Student: The target is a DUF995 domain-containing protein from Burkholderiales.

Target sequence: MKKLIATGLLAGAAFGALAQTAAPAQNFPDGAVAPTAADIRGRLAGKIFTVKLADGGNWRWEYRDDGYFFFNSGGFKDSGKWRTEDGRLCHNGRKVGDSCNSVMEHSNTLHMKRDSGEIVKFEPQ

Starting nanobody, numbered sequentially: QVQLVETGGGLVQPGGSLRLSCTASGFTFSEFEMTWYRQAPGKQRELVAVISRSGSRTNYTDSVRGRFTISRDNTKNMVYLQMNSLKPEDTAVYYCNVLDFKSWGQGTQVTVSS

Tutor: All structures and outcomes here are computed predictions, not laboratory measurements.

Student: What comes of editing the binder's glutamate 31 to tyrosine, serine 56 to asparagine and asparagine 59 to leucine?

Tutor: Predicted affinity rises, making this design the incumbent. In CDR1, Glu31 hydrogen-bonds to the backbone of target Gly75, whereas Tyr31 lies against Gly74 and Gly75. Glycines leave backbone exposed, which may suit a flat ring. Both CDR2 positions only graze the target, before and after. No edit can be credited separately.

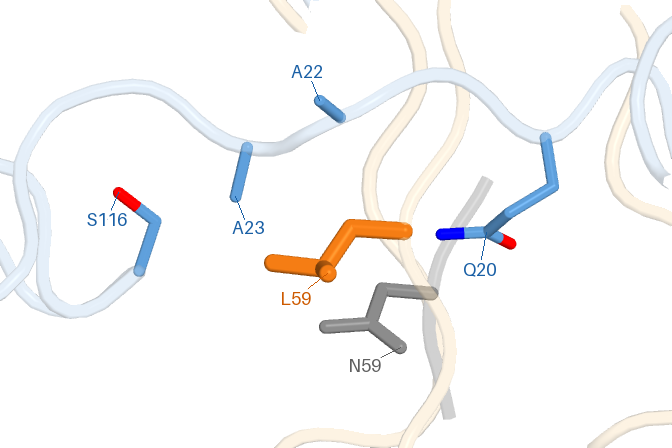
Asparagine 59 to leucine near target Gln20, Ala22, Ala23 and Ser116, with the old side chain gray, the new one orange and target residues blue. Here and below, any dashes link polar atoms that lie close in one sampled model; only those that persist from model to model count as bonds in the text.

Student: And arginine 57 to lysine, aspartate 100 to glutamate and serine 103 to isoleucine?

Tutor: Predicted affinity falls sharply, and no reliable pose emerges. In the incumbent, Arg57 touches target Thr21, while CDR3's Asp100 forms a salt bridge with target Arg114 and Ser103 pairs backbones with target Val96. Glutamate's extra length might misplace the charge, but any of the edits could be responsible.

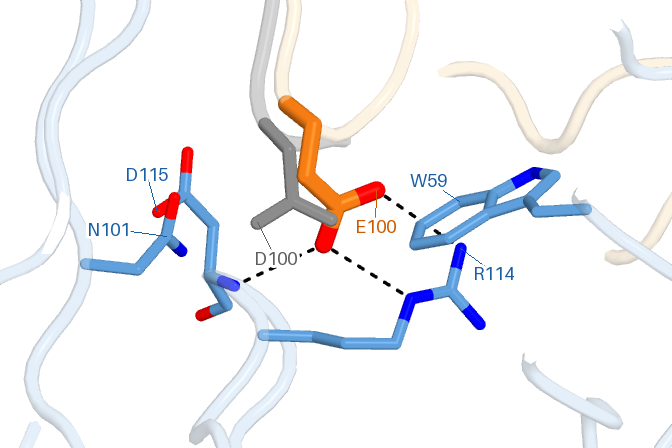
Aspartate 100 to glutamate, with target Trp59, Asn101, Arg114 and Asp115.

Student: How about phenylalanine 27 to tryptophan, serine 52 to alanine and leucine 99 to isoleucine?

Tutor: This design is predicted to bind more weakly. Phe27 rests on target Phe76, but the larger Trp27 finds no lasting contact. Ile99 keeps target Asp115 and Ser116 while losing Arg114. Ala52 sits closer against target Asp55, and Asp100 gains hydrogen bonds, apparently too little compensation.

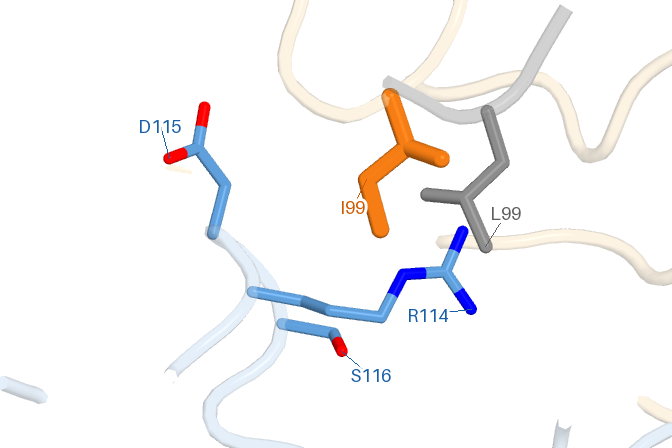
Leucine 99 to isoleucine beside target Arg114, Asp115 and Ser116.

Student: What about phenylalanine 32 to isoleucine, glutamate 33 to leucine and serine 103 to glycine?

Tutor: The combination is predicted to be very harmful, leaving the pose uncertain. It removes a CDR1 ring that covers target Ser73, Gly75 and Phe76, along with Glu33's salt bridge to target Arg114. Glycine may also loosen the backbone that pairs with target Val96.

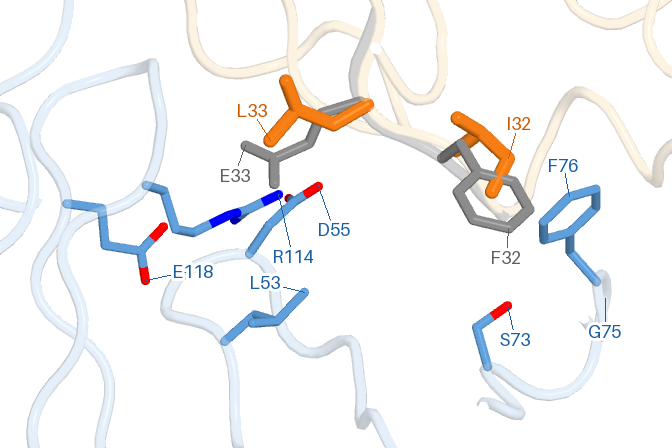
Glutamate 33 to leucine and phenylalanine 32 to isoleucine, laid onto the earlier pose near target Asp55, Phe76 and Arg114.

Student: Suppose we edit glycine 26 to tryptophan and threonine 28 to aspartate?

Tutor: Tighter binding is predicted, so this becomes the incumbent. Neither new CDR1 residue holds a steady contact, and Thr28's hydrogen bonds to target Gly75 disappear. The pose shifts, however: binder Val2 and Lys102 gain backbone bonds with target Lys95 and Asp98, respectively. The benefit may therefore be indirect.

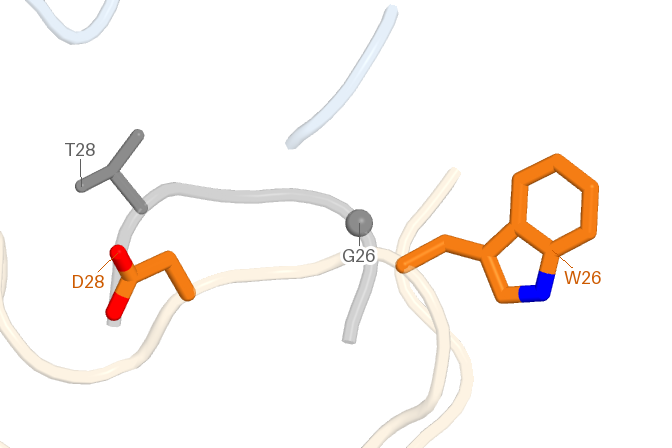
Threonine 28 to aspartate and glycine 26 to tryptophan, with the old binder laid onto the new pose and no target residue close enough to draw.

Student: Tyrosine 31 to glutamine with arginine 53 to glutamine?

Tutor: Predicted affinity drops steeply. Gln31 hydrogen-bonds to target Gly75 but gives up tyrosine's contacts with Gly74 and Phe76. In CDR2, neutral Gln53 still touches target Asp55 but cannot form arginine's salt bridge. Both losses plausibly matter.

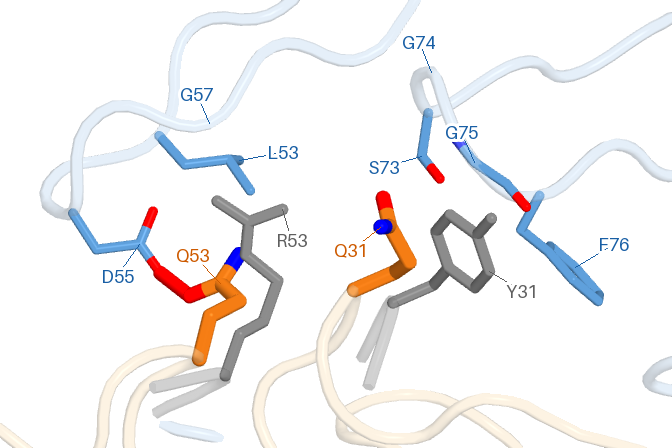
Tyrosine 31 to glutamine and arginine 53 to glutamine, with target Asp55, Gly74, Gly75 and Phe76.

Student: What does lysine 102 to proline do?

Tutor: It is predicted to be helpful and joins the incumbent. This CDR3 position loses its backbone bond to target Asp98 and now only brushes the surface. Elsewhere, Tyr31 gains a backbone hydrogen bond to target Ser73, Phe32 reaches target Phe71, and framework Leu47 meets target Leu4. Proline's rigidity may settle the loop in a shape that seats other residues better.

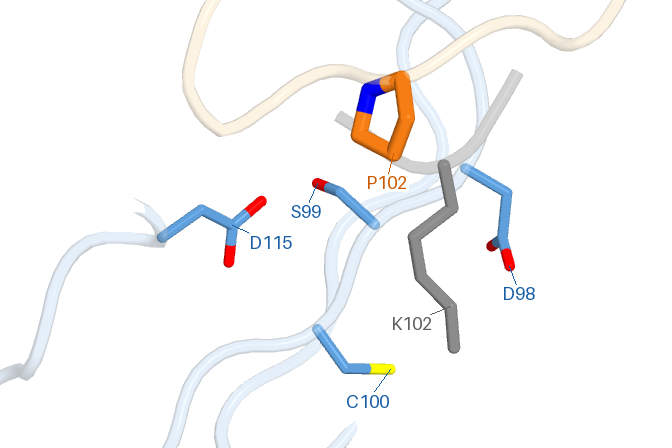
Lysine 102 to proline near target Asp98, Ser99 and Asp115.

Student: And leucine 59 to histidine plus phenylalanine 101 to leucine?

Tutor: Much weaker binding is predicted, without a dependable pose. Leu59 is peripheral, whereas CDR3's Phe101 nestles against target Trp61, Phe71 and Val96. Losing a ring from that hydrophobic patch is the likelier cause, though the edits are not separated.

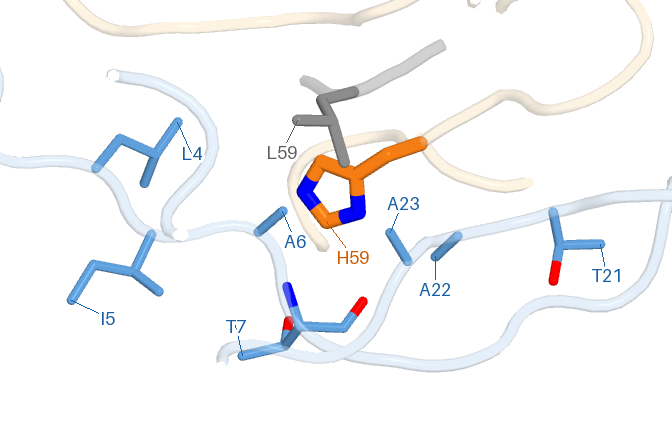
Leucine 59 to histidine near target Leu4, Ile5 and Thr7.

Student: How do phenylalanine 32 to serine, threonine 58 to leucine and phenylalanine 101 to tyrosine fare?

Tutor: Predicted affinity falls a long way. Ser32 loses the ring's contacts with target Phe71, Ser73 and Phe76. Tyr101 retains only target Val96, perhaps because its hydroxyl fits poorly beside the aromatic residues. Position 58 stays marginal.

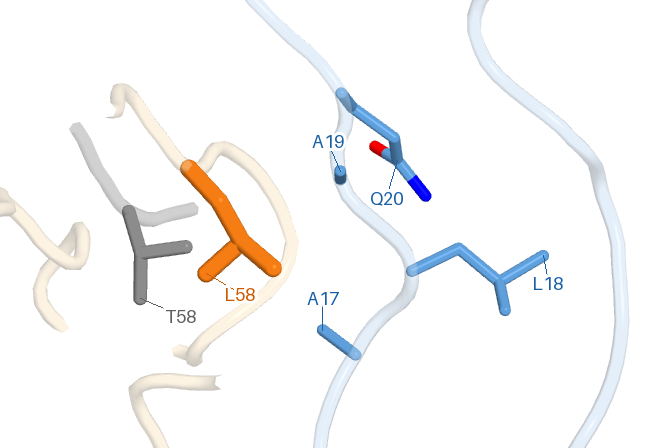
Threonine 58 to leucine near target Ala17, Leu18, Ala19 and Gln20.

Student: Phenylalanine 32 to tyrosine with asparagine 56 to glycine?

Tutor: The pair is predicted to be strongly harmful. The pose moves, and Tyr32 keeps target Phe76 but loses Phe71 and Ser73, suggesting little room for a hydroxyl. Gly56 gives up only a glancing contact with target Gln20, though it could alter CDR2's shape.

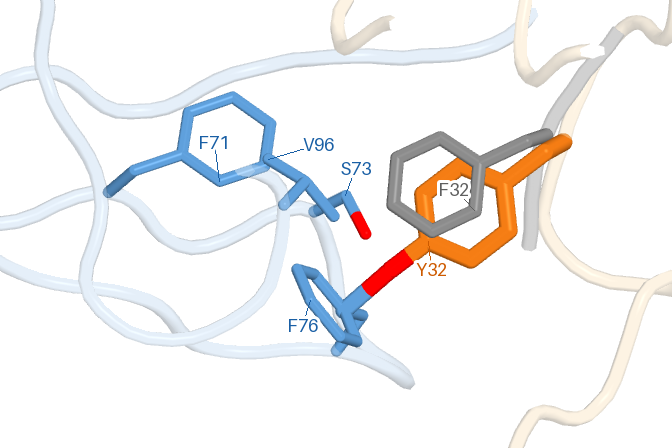
Phenylalanine 32 to tyrosine, with target Phe71, Ser73, Phe76 and Val96.

Student: What about tyrosine 31 to tryptophan and arginine 57 to leucine?

Tutor: Predicted affinity falls. Trp31 preserves tyrosine's contacts, but Leu57 trades arginine's packing against target Gly8 and Gln20 for a faint touch on Thr21. This design cannot show which edit is responsible.

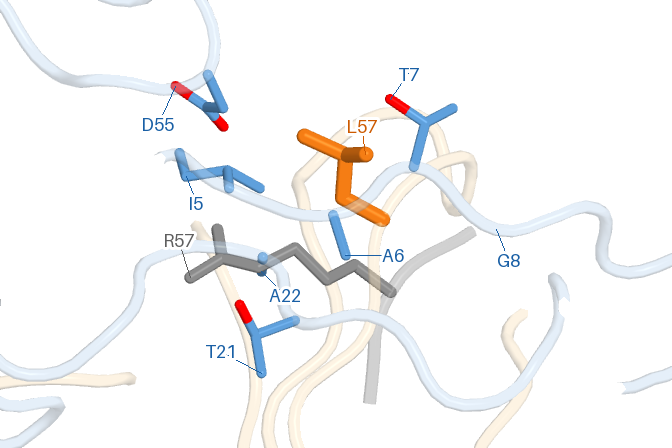
Arginine 57 to leucine near target Gly8, Thr21 and Asp55.

Student: And arginine 53 to threonine?

Tutor: The binder is predicted to bind more weakly. Thr53 hydrogen-bonds to target Asp55, but the salt bridge and packing vanish. Glutamine also loses that bridge, so this acidic loop seems to prefer a long, positively charged partner.

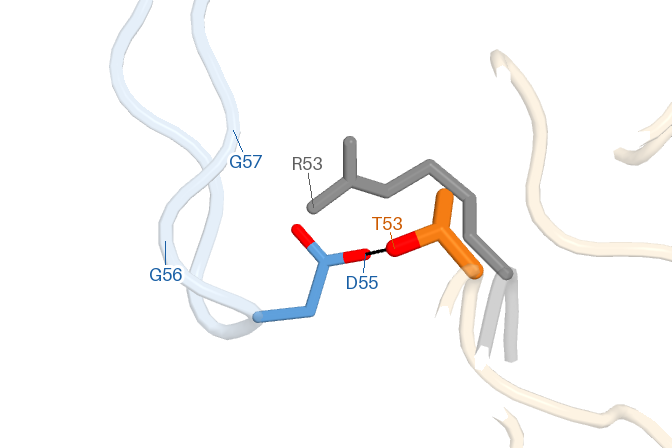
Arginine 53 to threonine beside target Asp55, Gly56 and Gly57.

Student: What happens with phenylalanine 32 to serine alone?

Tutor: It causes a large fall in predicted affinity. Small, polar serine leaves target Phe71, Ser73 and Phe76 without their partner ring, and binder Gln1, Val2 and Phe27 lose contacts too. Phe32 appears to anchor this side of the interface.

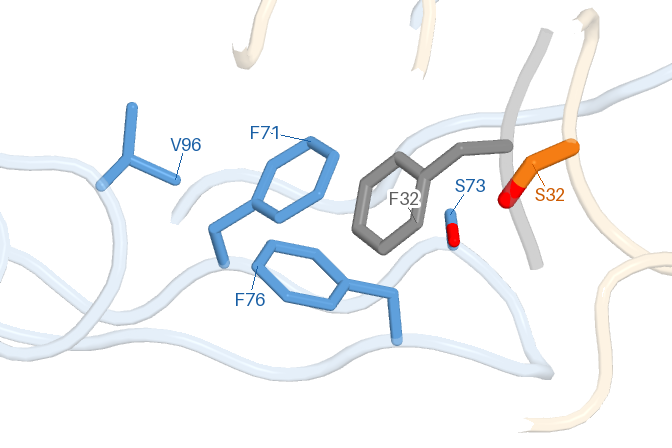
Phenylalanine 32 to serine, with target Phe71, Ser73, Phe76 and Val96.

Student: And tyrosine 31 to tryptophan by itself?

Tutor: That is predicted to be very harmful. Trp31 meets the same target residues, Ser73 through Phe76, and Arg53 loses a backbone hydrogen bond to target Asp55. The contacts explain neither so large a drop nor the milder one when Leu57 accompanies it.

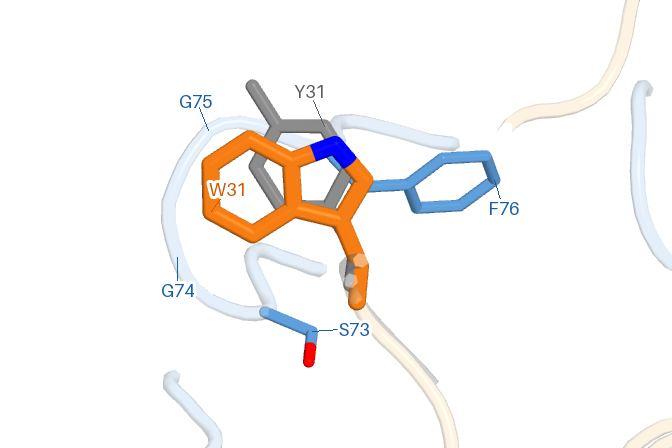
Tyrosine 31 to tryptophan against target Ser73, Gly74, Gly75 and Phe76.

Student: Leucine 99 to lysine?

Tutor: Predicted affinity plunges, and no trustworthy pose remains. CDR3's Leu99 lies against target Arg114, Asp115 and Ser116. Lysine could be repelled by the arginine or costly to bury, despite the nearby aspartate.

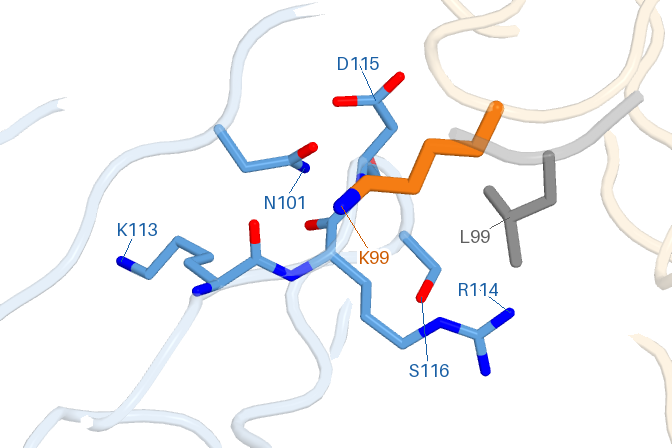
Leucine 99 to lysine, laid onto the earlier pose near target Arg114, Asp115 and Ser116.

Student: What about phenylalanine 32 to methionine and aspartate 100 to tyrosine?

Tutor: Far weaker binding is predicted, with the pose unresolved. Methionine lacks the ring that meets target Phe71 and Phe76, while bulky, neutral tyrosine cannot reproduce Asp100's salt bridge with target Arg114. Either could be decisive.

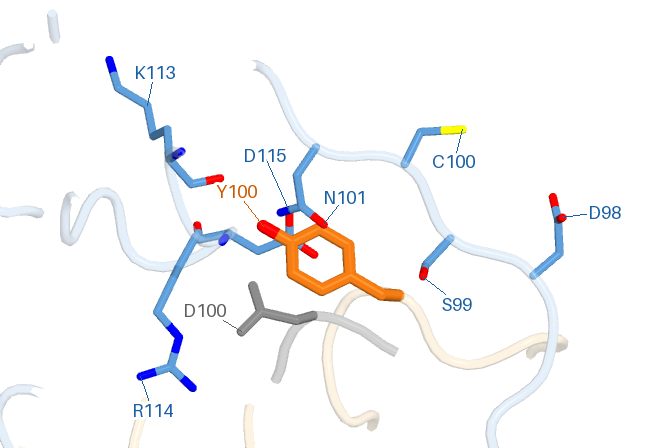
Aspartate 100 to tyrosine, laid onto the earlier pose near target Ser99, Arg114 and Asp115.

Student: Which design is best overall?

Tutor: The incumbent carrying Trp26, Asp28, Tyr31, Asn56, Leu59 and Pro102. It is predicted to bind far more tightly than the start, with a confidently modelled interface.

Final sequence: QVQLVETGGGLVQPGGSLRLSCTASWFDFSYFEMTWYRQAPGKQRELVAVISRSGNRTLYTDSVRGRFTISRDNTKNMVYLQMNSLKPEDTAVYYCNVLDFPSWGQGTQVTVSS

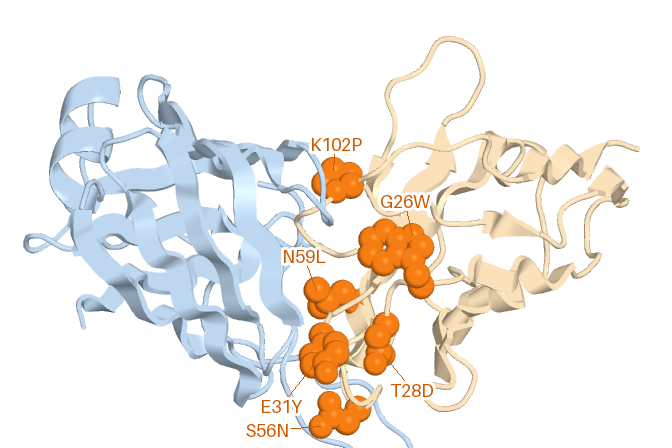
The final complex, with the target pale blue, the binder pale orange and side chains that differ from the start as orange spheres.

Student: What does this target want from a binder?

Tutor: The predictions favor phenylalanines at binder positions 27, 32 and 101, covering the hydrophobic patch of target Trp61, Phe71, Phe76 and Val96, with Tyr31 over the neighboring glycine loop. They favor complementary charges, with Arg53 facing target Asp55 and Glu33 and Asp100 facing target Arg114. Leucine suits position 99, and proline at 102 seems to help indirectly.

They disfavor serine at 32, tryptophan at 31, lysine at 99 and a neutral residue at 53. Even conservative replacements at 27, 32, 100 and 101 look risky, although that evidence comes from combined edits.